# A minibinder against a Terrisporobacter molybdopterin oxidoreductase

The target is a molybdopterin oxidoreductase from Terrisporobacter, or possibly one domain of it.

Target sequence: MKKIFTCIICPNGCEVEVELKNNIIDNIEGATCKKGKEYVIQEISNPQRNIATSVKVLNGDLDIVSVRLNKSISKSMIFDVMKEIKTLEVKAPVKIGDIIKSNILNLDVDVIATKNIDSI

The 65-residue starting design: GEDDFEKFQEKVARMADELAEKKRKRGKISEEDVKRFLKFVREYAEDGDEDAVLIAWNMIELLMR

Predicted starting complex, target first:
């Protein structure tokens, strides 16, 4: 099975072709550097994801505020992270960049606001 | 990939903000608004990452309350 990845490590954006046999990497082509190969291996074995979602707003002119993580997390942590995010509430006003939750689940990752919400 | 997922999630968050504005102006979001939002997310999830549905569903749950 072949998969194609776009490397994000440098501005070149190399396309890396990976050949898998029985879920084992058999061949990697297209990477121009060691970091590009490492990126692809990580994506196959331990994919990383950044998420954007919403948090409930109290006393705001909108009921929710958009948020994102300031760092990527392991894809395997998304369910647990979302379970925690669902419990969060923030009082308006909210400013872009506000830390809604610091160090979520001890992952050294913050949930930050990406929209301004005025109080009512 | 990671970059594709992040860009998709940012777009979905903006769509949720738009639905929140509709809710503020109309008092509610329509069933059609929900169906359109979820269709967009499911189309992405079929080709890519099923976790997108989990994340997007959180936004709808908040708006429907």
């Amino acid at each position: 099975m072949k998969k194609i990845f776009t490397c994000i490590i440098c501005p070149n954006g190399c396309e890396v072709e990976v050949e898998l046999k029985n879920n084992i990497i058999d061949n990697i082509e297209g990477a121009t550097c060691k970091k590009g190969k490492e990126y692809v291996i990580q994506e196959i074995s331990n994919p990383q994801r950044n998420i954007a979602t919403s948090v409930k707003v109290l006393n705001g002119d909108l009921d929710i505020v958009s948020v994102r993580l300031n760092k990527s997390i392991s894809k395997s942590m998304i369910f647990d992270v979302m379970k925690e995010i669902k419990t969060l509430e923030v009082k308006a006003p909210v400013k872009i960049g506000d830390i809604i939750k610091s160090n979520i689940l001890n992952l050294d990752v913050d949930v930050i606001a990406t929209k301004n919400i005025d109080s009512i | 990939g990671e970059d594709d997922f992040e860009k998709f999630q940012e777009k979905v968050a903006r769509m949720a903000d738009e639905l929140a504005e509709k809710k503020r102006k109309r008092g509610k979001i329509s069933e059609e608004d929900v169906k359109r939002f979820l269709k967009f997310v499911r189309e992405y999830a079929e080709d890519g990452d099923e976790d997108a549905v989990l994340i997007a569903w959180n936004m709808i749950e908040l708006l429907m309350r």

All structures here are models, and every effect on binding is a computed estimate, untested by experiment.

The binder rests two helices on the target. Along helix 1, F5 lies against target R49 and N50, Q9 against target A52, and A20 against target I64. On helix 3, I55 sits among target I51, T53, I78 and M82, while L62 and L63 meet target I64. Binder D49, in the preceding loop, forms salt bridges with target R49 and K75.

Each step alters the best binder so far, called the parent sequence, and is judged against it.

## Helix 3 and its neighbors on helix 1

Problem: What happens with D to R at position 51, early in helix 3?

Solution: The design is predicted to bind worse. D51 forms a salt bridge with target K75 and touches target I78. Arginine keeps the I78 contact, reaches target F79 and hydrogen-bonds to the K75 backbone, but it puts a positive charge beside that lysine. Trading attraction for repulsion probably outweighs the added contacts.

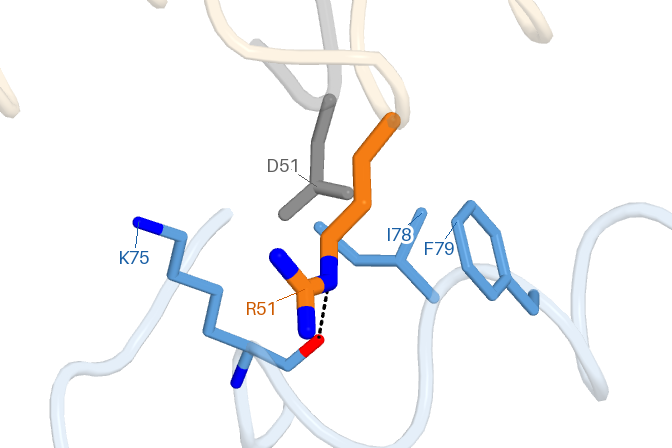
D to R at position 51, with the old side chain gray, the new one orange, and target K75, I78 and F79 blue. Throughout, dashed lines are the polar contacts of just the one model drawn; only those that persist from model to model count as bonds in the text.

Problem: How does I to L at position 55, in helix 3, fare?

Solution: It brings a large predicted loss. I55 fits among target I51, T53, I78 and M82, whereas the leucine version cannot be placed reliably on the target. The two residues match in size and are both hydrophobic, so the site appears sensitive to where the side chain branches.

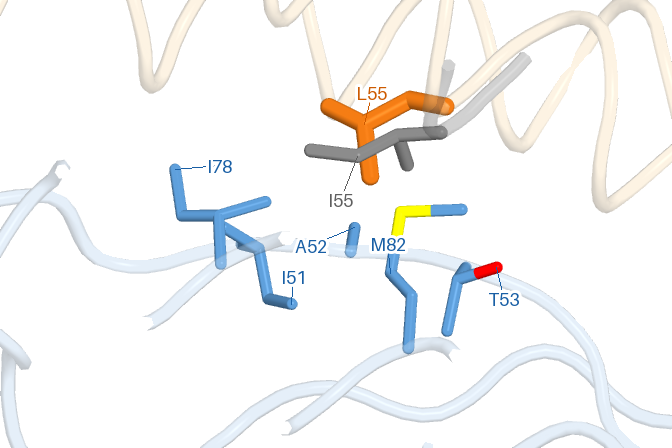
I to L at position 55, with target I51, A52, T53, I78 and M82.

Problem: On helix 1, what follows from D to E at position 17 with A to L at position 20?

Solution: The pair ranks far lower. In the parent sequence, D17 touches target K115 and A20 touches target I64; with both enlarged, no dependable bound arrangement emerges. Crowding is plausible, though either change could be responsible.

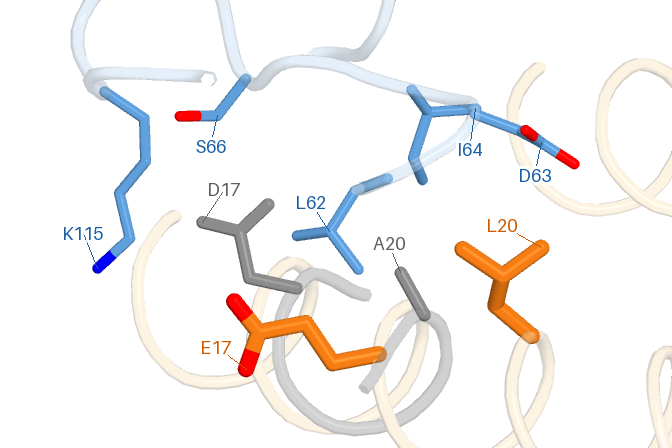
D to E at position 17 and A to L at position 20, with target L62, D63, I64, S66 and K115.

Problem: What about E to A at position 2, in helix 1, with L to Y at position 63, in helix 3?

Solution: Predicted binding is far worse, and the binder's placement becomes uncertain. E2 touches target Q48 and hydrogen-bonds to target S72, while L63 lies against target I64. Alanine removes a polar side chain and tyrosine adds a broad ring, but this step cannot separate their effects.

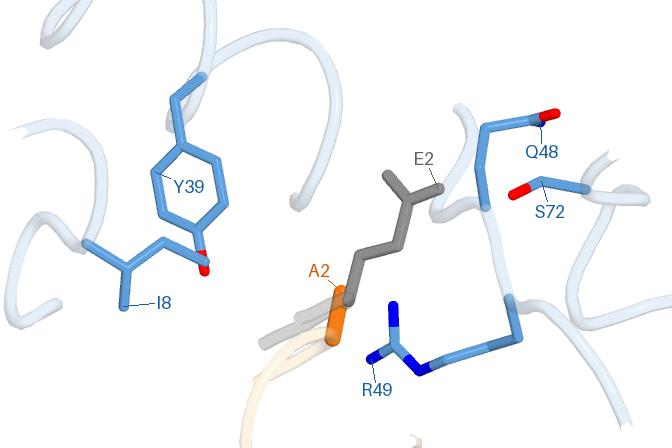
E to A at position 2, with target Q48, R49 and S72 among the surrounding residues.

Problem: Where does A to M at position 20, together with I to M at position 55, leave the design?

Solution: It ranks far lower, without a trustworthy model of the complex. Long, flexible methionines replace a small residue against target I64 and a branched one against target I51 and I78. Either could spoil a close fit.

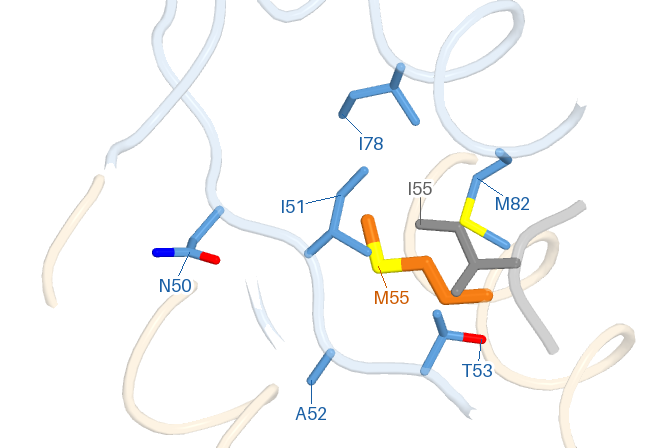
I to M at position 55, with target I51, T53, I78 and M82 nearby.

Problem: What does L to K at position 63 do on its own?

Solution: The predicted loss is large, and the binder has no well-defined position. Leucine offers target I64 a nonpolar partner, a role that charged lysine probably fills poorly.

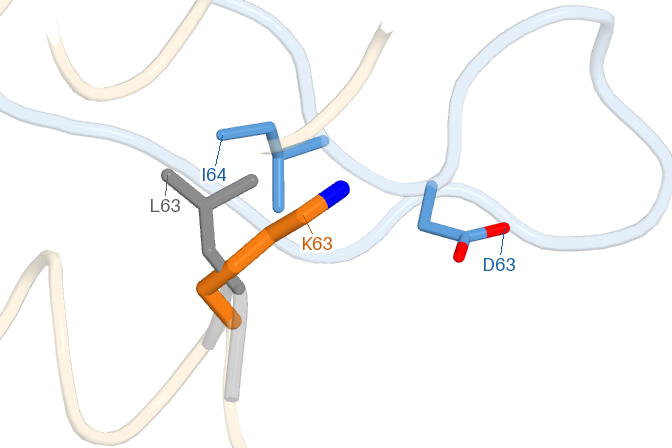
L to K at position 63, with target D63 and I64.

Problem: And L to F at position 63?

Solution: This too is predicted to bind far worse, with no reliable complex to inspect. Phenylalanine is hydrophobic but flat and rigid, which suggests that leucine's contact with target I64 depends on shape as well. The starting design remains the parent sequence.

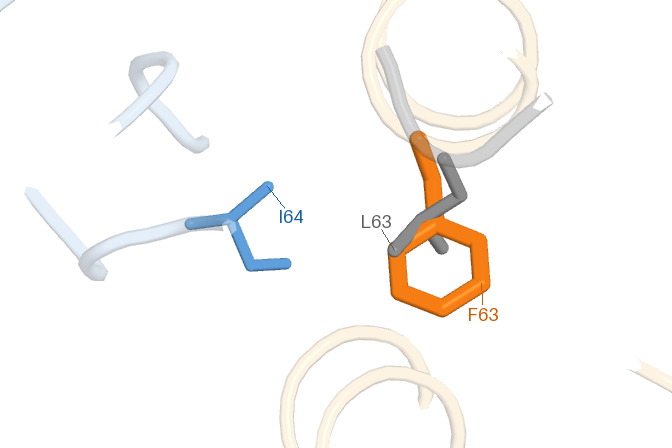
L to F at position 63, with target I64.

## Around the target's lysines and A52

Problem: What comes of E to N at position 2 with N to D at position 58, in helix 3?

Solution: There is a predicted gain, and both changes enter the parent sequence. N58 hydrogen-bonds to target T53 and the backbone of target S54. D58 gives up those bonds for a salt bridge with target K86, still touching target M82. In this model, N2 exchanges glutamate's contacts with target Q48 and S72 for contact with target R49 and a hydrogen bond to the target N50 backbone. The new charge pair may help, but neither change is tested alone.

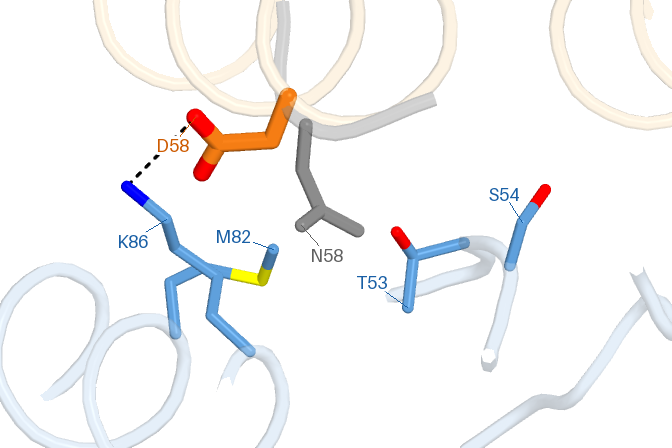
N to D at position 58, with target T53, S54, M82 and K86.

Problem: How does the design respond to Q to M at position 9, in helix 1?

Solution: It is predicted to bind better, and M9 is carried forward. Methionine stays against target A52 while losing glutamine's hydrogen bond to that residue's backbone. Elsewhere, binder F5 reaches target I51, A13 meets target A52, and D17 hydrogen-bonds to the target S66 backbone. A nonpolar side chain here seems to seat the helix more snugly.

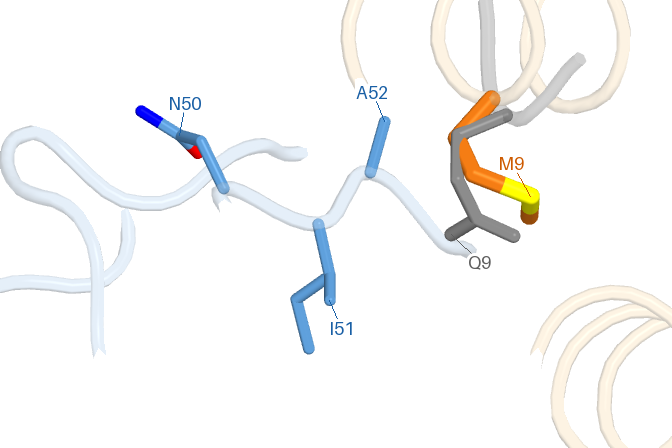
Q to M at position 9, with target N50, I51 and A52.

Problem: In helix 3, what is the effect of D to E at position 51 with I to L at position 60?

Solution: The ranking is about the same, so the parent sequence stays. E51 preserves the salt bridge with target K75 and adds contact with target F79, though binder I55 loses target I78. Position 60 has no steady target contact before or after. Keeping the negative charge at position 51 appears to matter more than its exact reach.

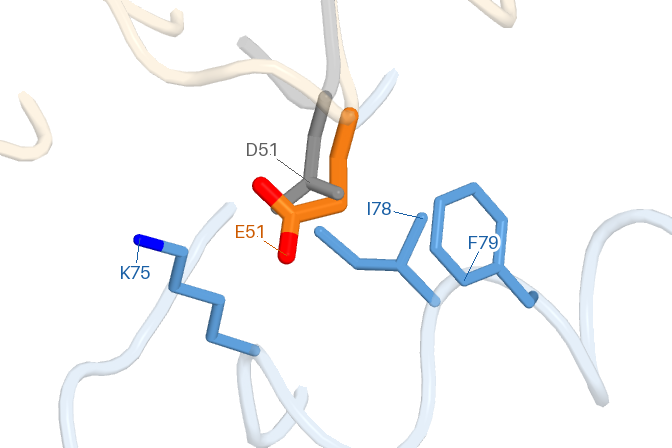
D to E at position 51, with target K75, I78 and F79.

Problem: What if helix 1 takes A to I at position 13 and D to E at position 17?

Solution: A large predicted loss follows. I13 extends alanine's contact with target A52 to target T53. E17 still touches target K115 but loses aspartate's hydrogen bonds to the side chain and backbone of target S66. Glutamate may be too long for those bonds, or isoleucine may shift the helix.

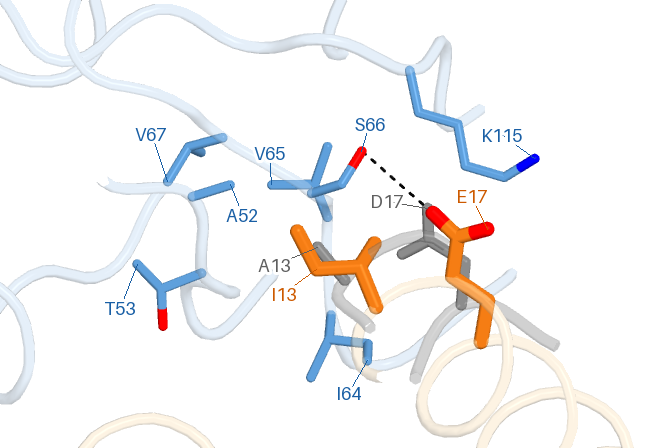
A to I at position 13 and D to E at position 17, with target A52, T53, S66 and K115 nearby.

Problem: How does M to L at position 9, with D to E at position 51, compare?

Solution: Predicted binding is essentially unchanged, and neither change is kept. Leucine touches target A52 as methionine does, and glutamate maintains the salt bridge with target K75. Both sites seem to accept a close chemical relative.

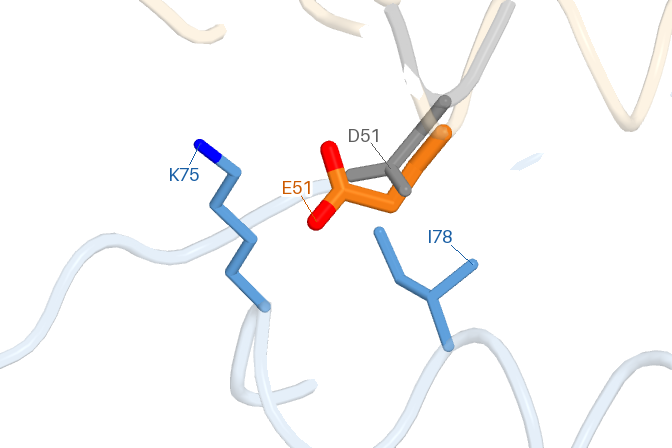
D to E at position 51, with target K75 and I78.

## Around target R49, I51 and I78

Problem: What results from E to R at position 6, in helix 1, with I to V at position 55?

Solution: The design ranks lower. Position 6 touches target N50 with either charge. The shorter valine keeps target T53 and M82 but loses target I51 and I78. An underfilled site is a likely cause, although the charge reversal may contribute.

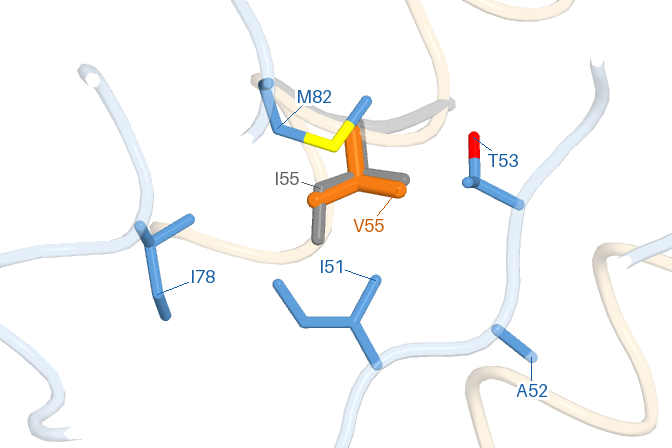
I to V at position 55, with target I51, A52, T53, I78 and M82.

Problem: What about D to L at position 49, in the loop, with I to Y at position 55?

Solution: This pair is predicted to bind far worse. L49 touches target K75 but cannot form aspartate's salt bridges with target R49 and K75. Tyrosine, despite its size, loses isoleucine's contacts with target I51 and I78. Both losses could matter.

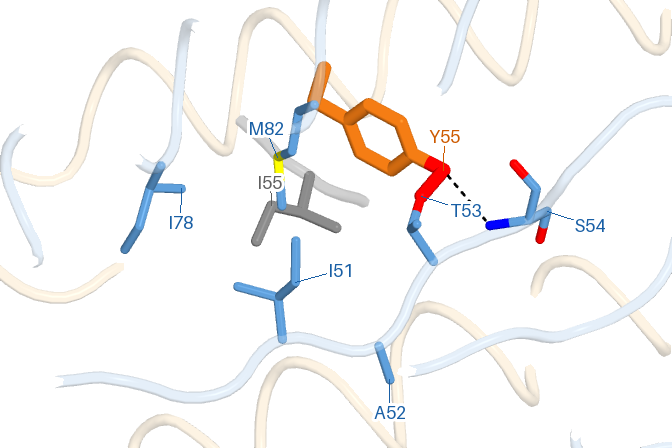
I to Y at position 55, with target I51, T53, I78 and M82 nearby.

Problem: What does I to F at position 55 do alone?

Solution: It ranks far lower. The ring lies against target F79 and M82, leaving isoleucine's partners I51, T53 and I78 on the target. Binder N2 and F5 also lose contacts with target N50, suggesting that a poor fit here disturbs the neighboring helix.

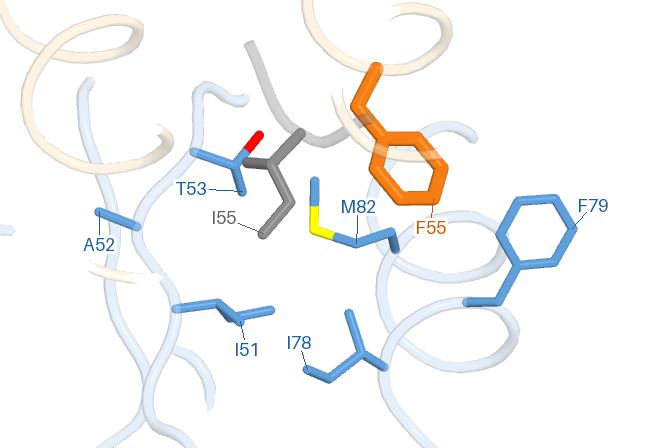
I to F at position 55, with target I51, A52, T53, I78, F79 and M82.

Problem: How does D to Y at position 49 fare alongside I to V at position 55?

Solution: The result is a large predicted loss. Y49 forfeits the loop's salt bridges and finds no steady partner, while V55 again misses target I51 and I78. Binder E50 picks up a salt bridge with target K75, apparently without making up the difference. The drop exceeds that of the earlier valine pair, which points to a role for D49 without isolating it.

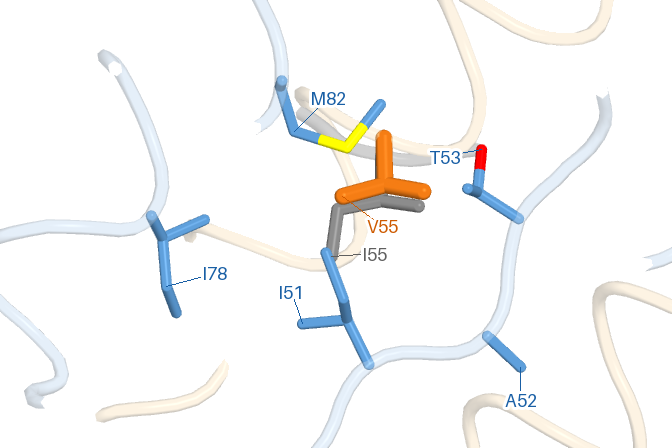
I to V at position 55, with target I51, A52, T53, I78 and M82.

Problem: What happens with F to V at position 5, in helix 1?

Solution: The binder is predicted to bind far worse. F5 spreads across target R49, N50 and I51, whereas valine only grazes R49. Binder N2 and A13 lose contacts too, so the ring probably steadies this end of the helix.

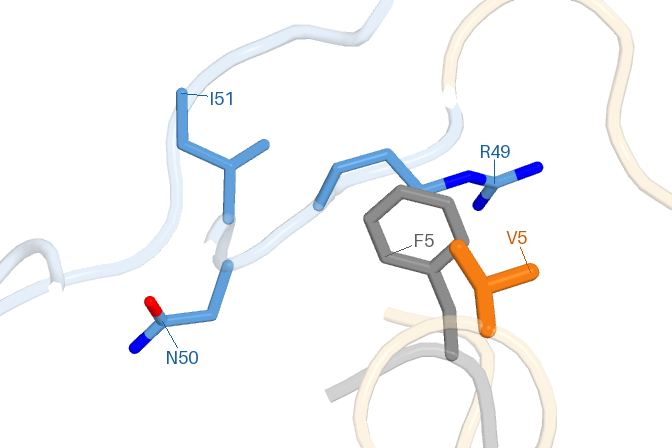
F to V at position 5, with target R49, N50 and I51.

## The interface as a whole

The best design carries E to N at position 2, Q to M at position 9 and N to D at position 58. It is predicted to bind far better than the start, and its interface is modeled with confidence.

Final sequence: GNDDFEKFMEKVARMADELAEKKRKRGKISEEDVKRFLKFVREYAEDGDEDAVLIAWDMIELLMR

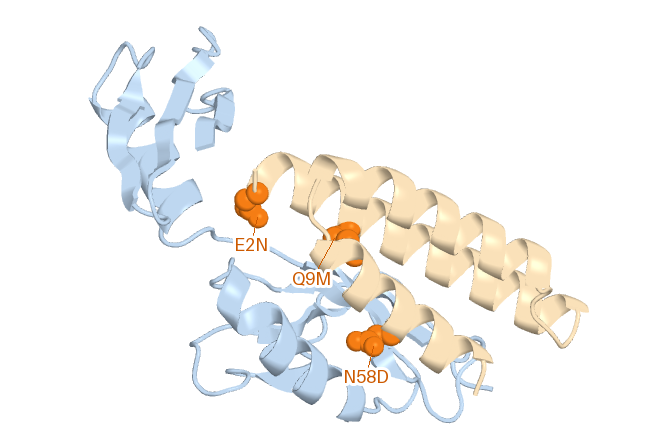
The final complex, with the target pale blue, the binder pale orange and the side chains that differ from the start as orange spheres.

The predictions favor closely fitted nonpolar side chains on the binder: isoleucine at 55 among target I51, T53, I78 and M82, phenylalanine at 5 across target R49 to I51, and leucine at 63 against target I64. Position 9, over target A52, favors methionine over glutamine and appears to accept leucine.

Around these, the predictions favor acidic residues facing the target's positive charges: position 49 toward R49 and K75, position 51 toward K75, and position 58 toward K86. Binder N2 and D17 add hydrogen bonds to target N50 and S66, respectively. Among these polar sites, only position 51 is changed alone, so the others are less certain.

The changes to avoid, by these estimates, are reshaping position 55, shrinking position 5, placing a ring or lysine at 63, and putting a positive charge at 51. Paired changes also argue against removing the acid at 49 or enlarging positions 13, 17 and 20, where helix 1 lies close to the target.